Engineer: The target is NLPC_P60 from an uncultured Bacillus species, possibly just one domain of the protein. Its site consists of largely hydrophobic strands and their neighboring loops.

The target sequence is: MKHVAEKDAKAGDLVFFQGTDSQGGMTHVGIYIGNGRMLDSEDSGIKYSDITSGYWKNHLGGFATAN

The starting binder, a nanobody numbered sequentially along its chain, is: QVQLVESGGGLVQAGGSLRLSCAASGNVSPYYITGWYRQTPGSQRELVATIMRVGTFFAGNTNYVDSVKGRFTISGDNAKNTVYLQMSSLKPEDTAVYYCNLGQVDVESPRPYNYWGQGTQVTVSS

Predicted complex (target, then binder):
């Protein structure tokens, strides 16, 4: 798995978040789908979520390709 | 479009095991999150377990509701576009209709959808 810059991220890359629980570190991951959105799994279910504002923007940790 | 078909439900005694399958067909992306929900009469659907596929790998990002941790295992078979829920040490409170659900990456669709199966009944007798 290789980190990519936000400007180079494309649909299918992983997006990682930090500080989303009390343990710290990288604590949440989604699949980037382009245009500032991700597919992720939350307590409320499998969702399509905005990462350009609010909670997810404030916790954004980076992007990576699985290849 | 994607179609999901569940199988493997049935009647089992407490302490027993079942394996549910969810077979996906149609235009299935290699980038998805899929999993299992369950619902009892009079309640909302509860997320049970999810697994993430990224290309040729399941990413190892599995999530479980606390009540099933250590008893249920979600896994997948990419060649068959099928995911499994291995249910062990079953309890009467696990009795429910189990539905699989899939959300996938489709950058060309203006309105991505979650796909649902029709459900399979699991009944755990005491």

Analyst: All the complexes are computer models, so the outcomes drawn from them are predictions rather than measurements.

Engineer: The first round swaps binder Val105 to Ile, in CDR3. What happens?

Analyst: Predicted binding is sharply reduced. Valine rests against target Ile31 and Ile33, whereas the variant cannot be placed reliably. There may be no room for another carbon.

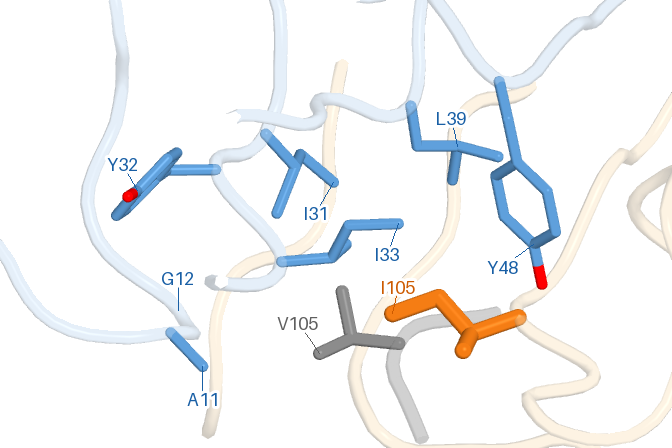
Binder Val105 to Ile near target Ile31 and Ile33, with the old side chain gray, the new one orange and target residues blue. Throughout, dashed lines are the polar contacts of just the one model drawn; a bond that most other predictions lack is treated as absent in the text.

Engineer: What about Asn114 to Asp, also in CDR3?

Analyst: Predicted affinity is lower. Asparagine hydrogen-bonds to the backbone of target Ile46. Aspartate makes no lasting contact, probably because its side chain cannot donate that bond. Binder Thr50 also loses touch with target Ile46.

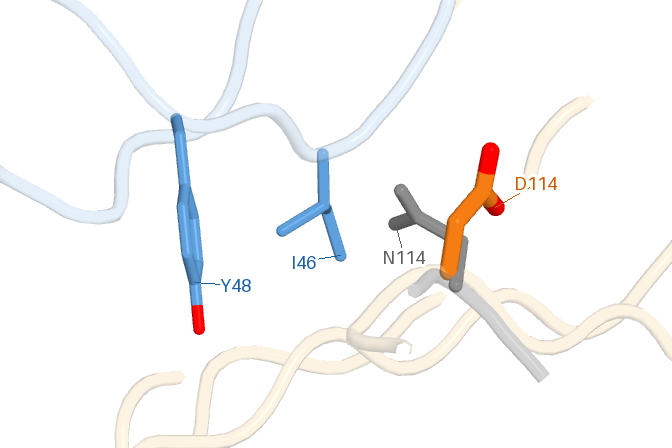
Binder Asn114 to Asp, with target Ile46 and Tyr48.

Engineer: And binder Tyr32 to Trp, in CDR1?

Analyst: It is far inferior by the score. Either ring only grazes target Ile31 and Leu39, so the contacts don't explain the drop.

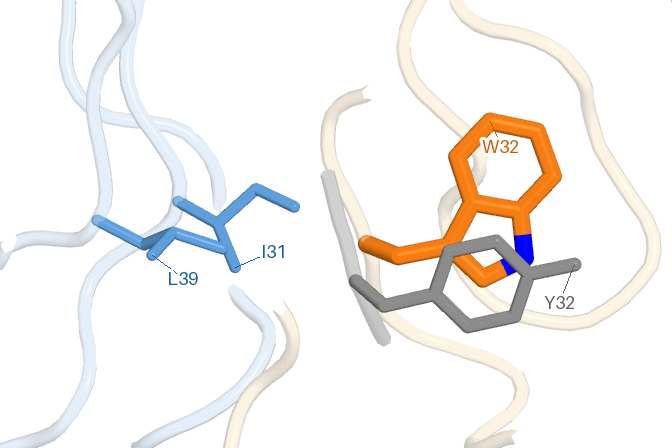
Binder Tyr32 to Trp, beside target Ile31 and Leu39.

Engineer: How does Gly103 to Tyr fare in CDR3?

Analyst: Predicted binding is essentially unchanged, so the incumbent stays. Tyrosine lies against target Leu39, Ile46 and Tyr48, which glycine hardly reaches, and binder Asn61 gains a hydrogen bond to the target's Val29 backbone. However, binder Gln104 and Tyr113 lose their backbone hydrogen bonds to target Tyr48, perhaps cancelling the gains.

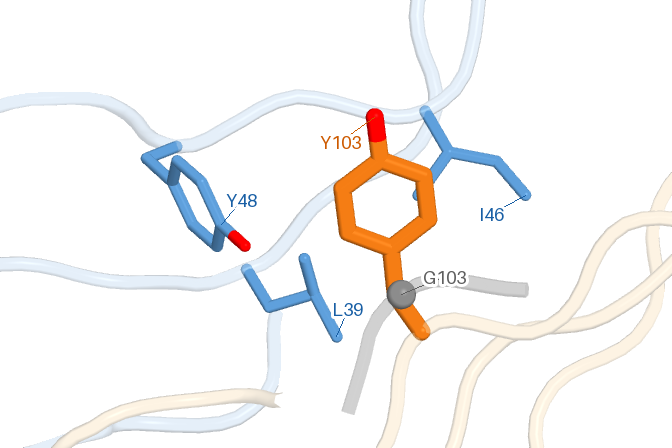
Binder Gly103 to Tyr, with target Leu39, Ile46 and Tyr48.

Engineer: What does Tyr113 to Thr do in that loop?

Analyst: It lowers predicted affinity. Binder positions 113 and 104 lose their backbone bonds to target Tyr48, while binder Thr50 and Val105 lose some packing. New framework contacts with target Ser41, Glu42 and Asp43 apparently don't compensate.

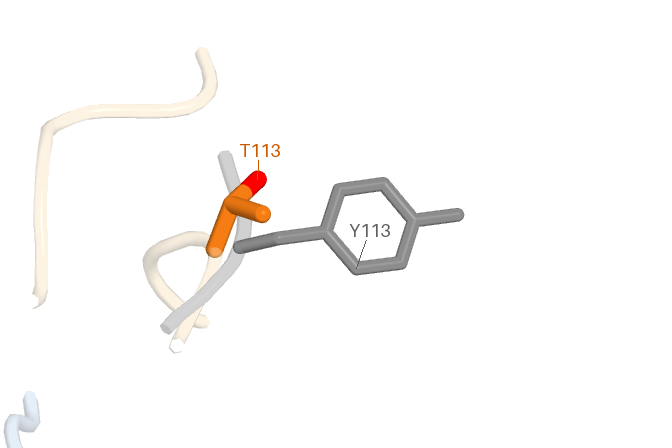
Binder Tyr113 to Thr, with the old binder overlaid on the new pose.

Engineer: And the same Tyr113 to Leu?

Analyst: That is inferior to the incumbent by the score. Leucine also loses the bond to target Tyr48, and binder Tyr37 and Thr50 shed contacts, although binder Asp106 and Pro112 gain some. Both swaps suggest that the tyrosine ring helps position the loop's backbone.

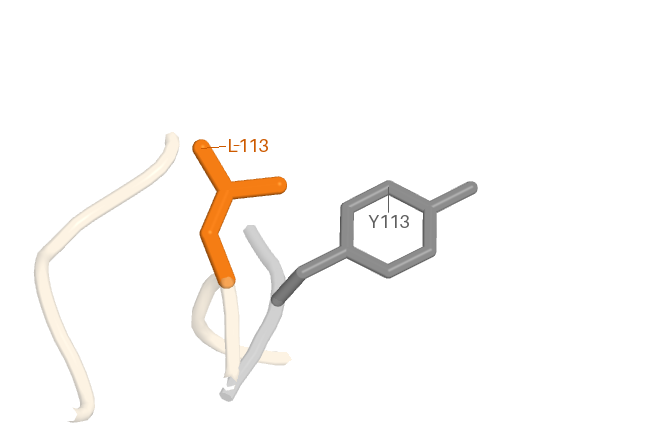
Binder Tyr113 to Leu, with the old binder overlaid on the new pose.

Engineer: This round takes Tyr31 to Gly, in CDR1. What is the result?

Analyst: Predicted affinity is much lower. Tyrosine covers target Gly12, and without it the binder has no dependable placement. Glycine leaves backbone exposed for a ring to lie on, so the swap plausibly removes a close fit while loosening the loop.

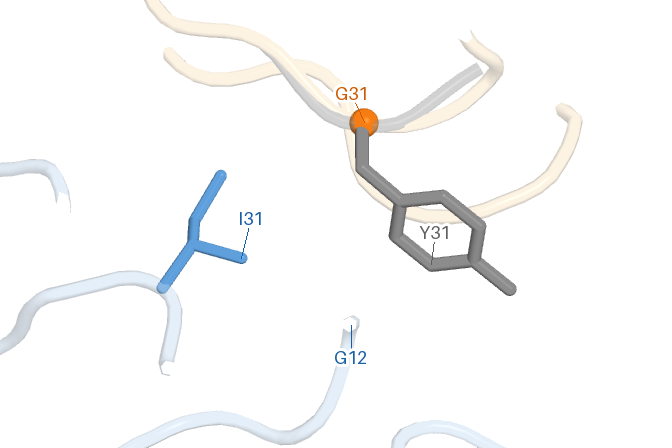
Binder Tyr31 to Gly, superimposed on the earlier pose near target Gly12 and Ile31.

Engineer: How about Val105 to Thr, in CDR3?

Analyst: Predicted binding is greatly reduced. Threonine trades target Ile31 and Ile33 for packing and a hydrogen bond with target Tyr48, which loses its bond to binder Tyr113. Together with the isoleucine result, this suggests that both valine's size and its nonpolar character matter.

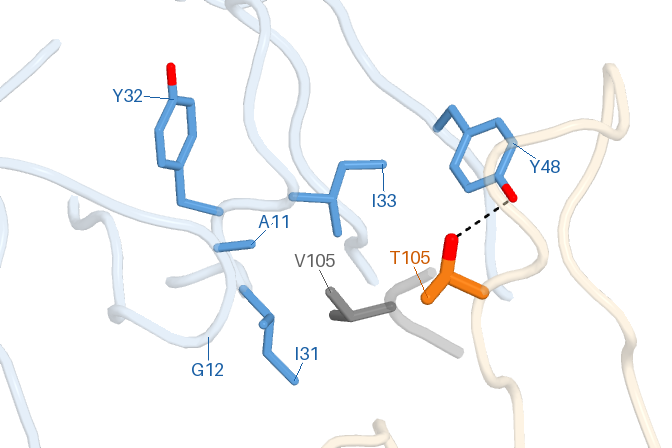
Binder Val105 to Thr, with target Ile31, Ile33 and Tyr48.

Engineer: What follows from the binder's own Ile33 to Gly, in CDR1?

Analyst: By the score, it is far inferior. Isoleucine spans target Leu39, Asp40 and Ile46, while the glycine variant's pose is uncertain. Removing the side chain probably leaves a hole in the interface.

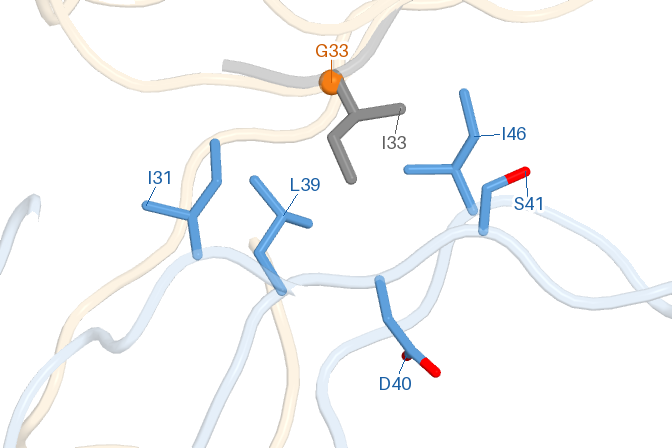
Binder Ile33 to Gly, superimposed on the earlier pose near target Leu39, Asp40 and Ile46.

Engineer: And Gly35 to Ala, in the same CDR?

Analyst: Predicted affinity comes out lower. A faint contact with target Ile46 gives way to one with Ser41, and binder Thr50 loses its hydrogen bond to target Ser41 and its packing against Ile46. Even a methyl group may shift this face.

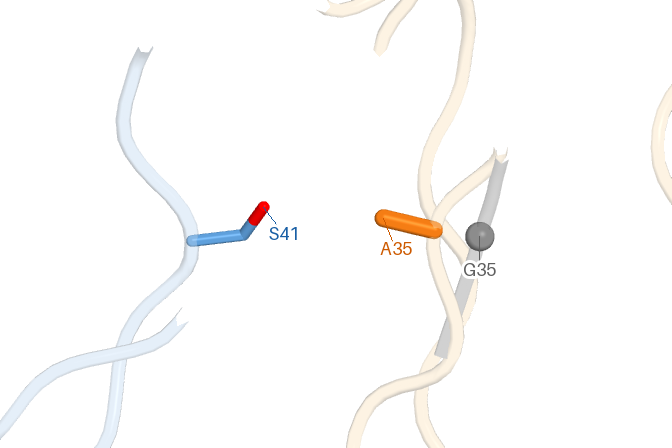
Binder Gly35 to Ala near target Ser41, with the old binder overlaid on the new pose.

Engineer: How does Gly103 to Asn fare in CDR3?

Analyst: Predicted binding is improved, and this becomes the incumbent. Asparagine settles against target Leu39 and Ile46, which glycine only brushes. It seems to fill the gap without costing hydrogen bonds as the bulkier tyrosine does.

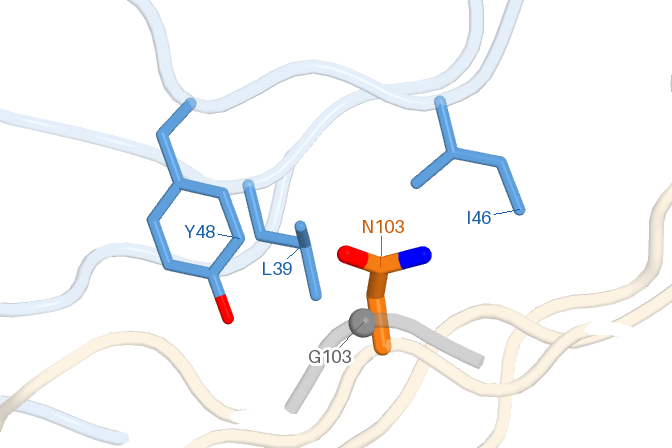
Binder Gly103 to Asn, with target Leu39, Ile46 and Tyr48.

Engineer: With Asn103 carried forward, what about Arg111 to Glu in CDR3?

Analyst: Predicted affinity is about level, and the swap is not kept. Arginine has no stable partner on the target, whereas glutamate forms a salt bridge with target Arg37. Binder Val107 loses contact with target Ala11, however, which may offset it.

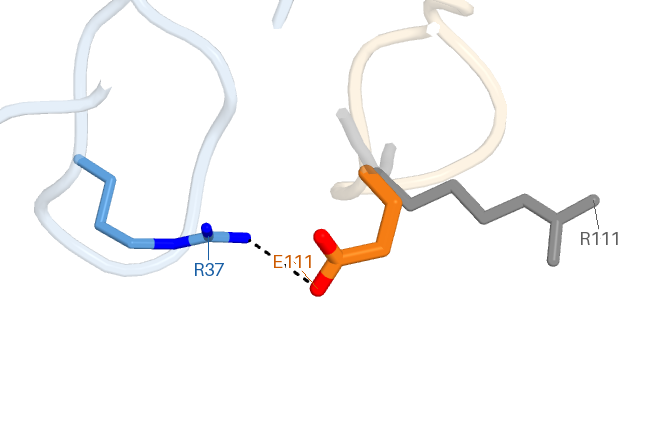
Binder Arg111 to Glu, beside target Arg37.

Engineer: And its neighbor, Pro112 to Val?

Analyst: That is superior by the score, so Val112 joins Asn103 in the incumbent. Proline meets only target Tyr48, while valine also reaches target Ile33 and Leu39. Its branched, nonpolar side chain likely suits that hydrophobic patch. Binder Phe58 also gains contacts with target Met1 and Leu14.

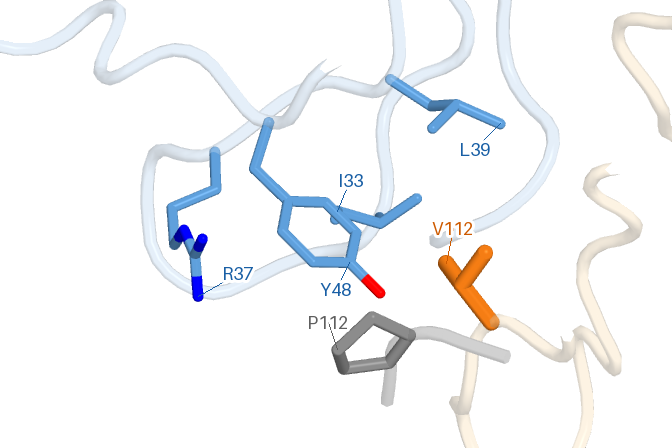
Binder Pro112 to Val, with target Ile33, Leu39 and Tyr48.

Engineer: What happens with Phe58 to Leu, in CDR2?

Analyst: Predicted binding is effectively unchanged, and phenylalanine stays. Leucine gives up the contacts with target Met1 and Leu14, suggesting that they contribute little.

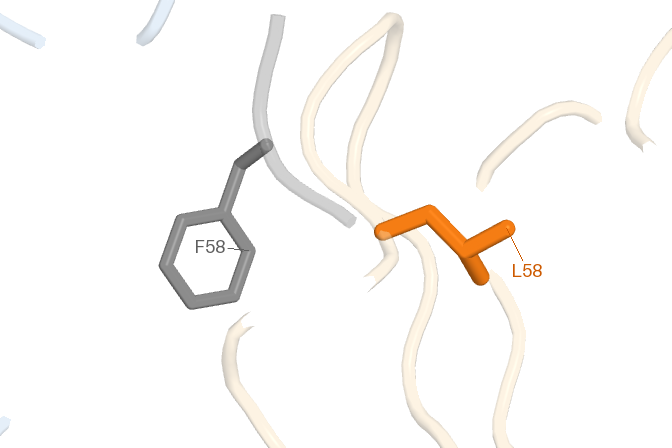
Binder Phe58 to Leu, with the old binder overlaid on the new pose.

Engineer: How about binder Ile33 to Met, in CDR1?

Analyst: The swap reduces predicted binding. Methionine keeps target Leu39, Asp40 and Ile46 and adds Ser41, while binder Met52 and Asn61 gain contacts and Phe58 loses its own. The contacts alone don't account for the result. Given glycine's outcome too, isoleucine's compact, branched shape may be what fits.

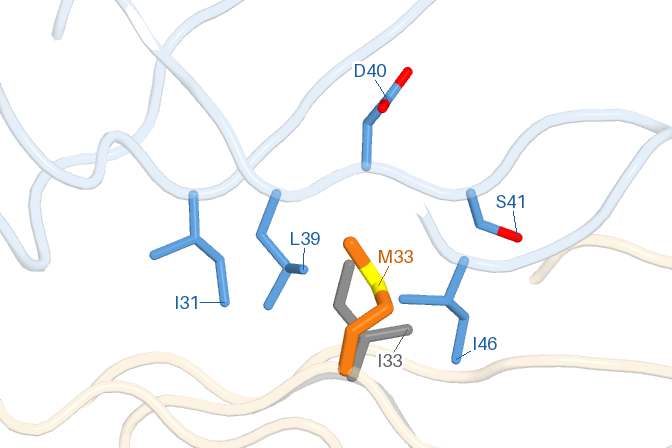
Binder Ile33 to Met, with target Leu39, Asp40, Ser41 and Ile46.

Engineer: And Thr50 to Tyr, in CDR2?

Analyst: Predicted affinity is far lower. Threonine hydrogen-bonds to target Ser41 and nestles against it and Ile46, but tyrosine retains only the Ser41 packing. Binder Asn63 also loses its bond to that serine, and binder Phe58 disengages. The ring is probably too large for this spot.

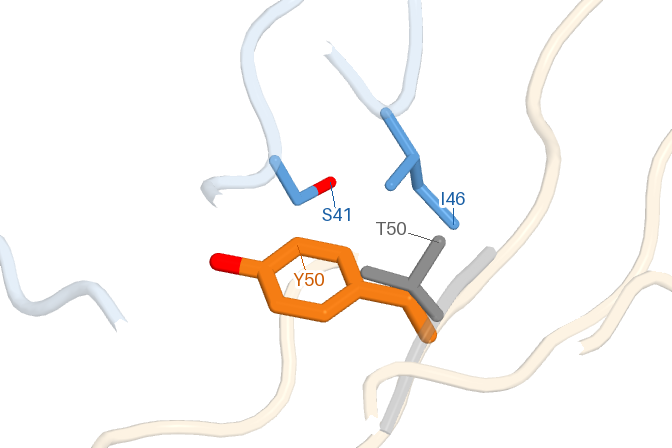
Binder Thr50 to Tyr, beside target Ser41 and Ile46.

Engineer: Which design is best overall?

Analyst: The one carrying Gly103 to Asn and Pro112 to Val. It is far superior to the start by the score, and its interface is modeled with confidence.

Its sequence is: QVQLVESGGGLVQAGGSLRLSCAASGNVSPYYITGWYRQTPGSQRELVATIMRVGTFFAGNTNYVDSVKGRFTISGDNAKNTVYLQMSSLKPEDTAVYYCNLNQVDVESPRVYNYWGQGTQVTVSS

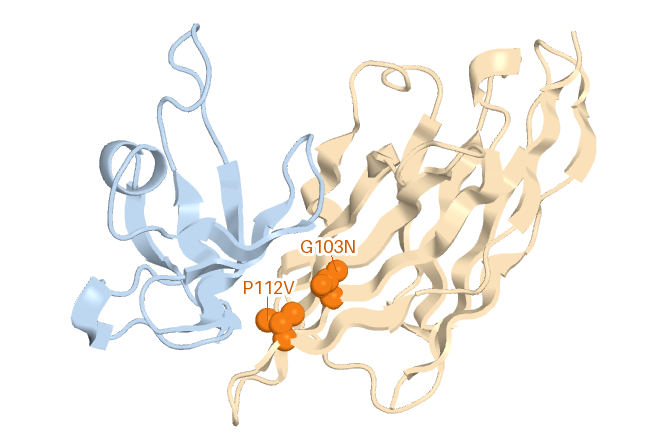
The whole final complex, with the target pale blue, the binder pale orange and the changed side chains, Asn103 and Val112, as orange spheres.

Engineer: So what does this target want from a binder?

Analyst: The predictions favor closely fitted side chains over the target's hydrophobic strand residues Ile31, Ile33, Leu39, Ile46 and Tyr48. On the binder, that means branched, nonpolar Ile33, Val105 and Val112, with a medium-sized Asn103. They also favor binder Tyr31 over target Gly12, and a small hydroxyl-bearing residue, binder Thr50, at target Ser41. Binder Tyr32, Tyr113 and Asn114 are best kept, though none is a main contact in the final model.

They argue against stripping binder positions 31 or 33 to glycine, enlarging 35, 50 or 105, or making 105 polar. An added salt bridge or wider contact brings no predicted gain in the rounds where other contacts are given up for it.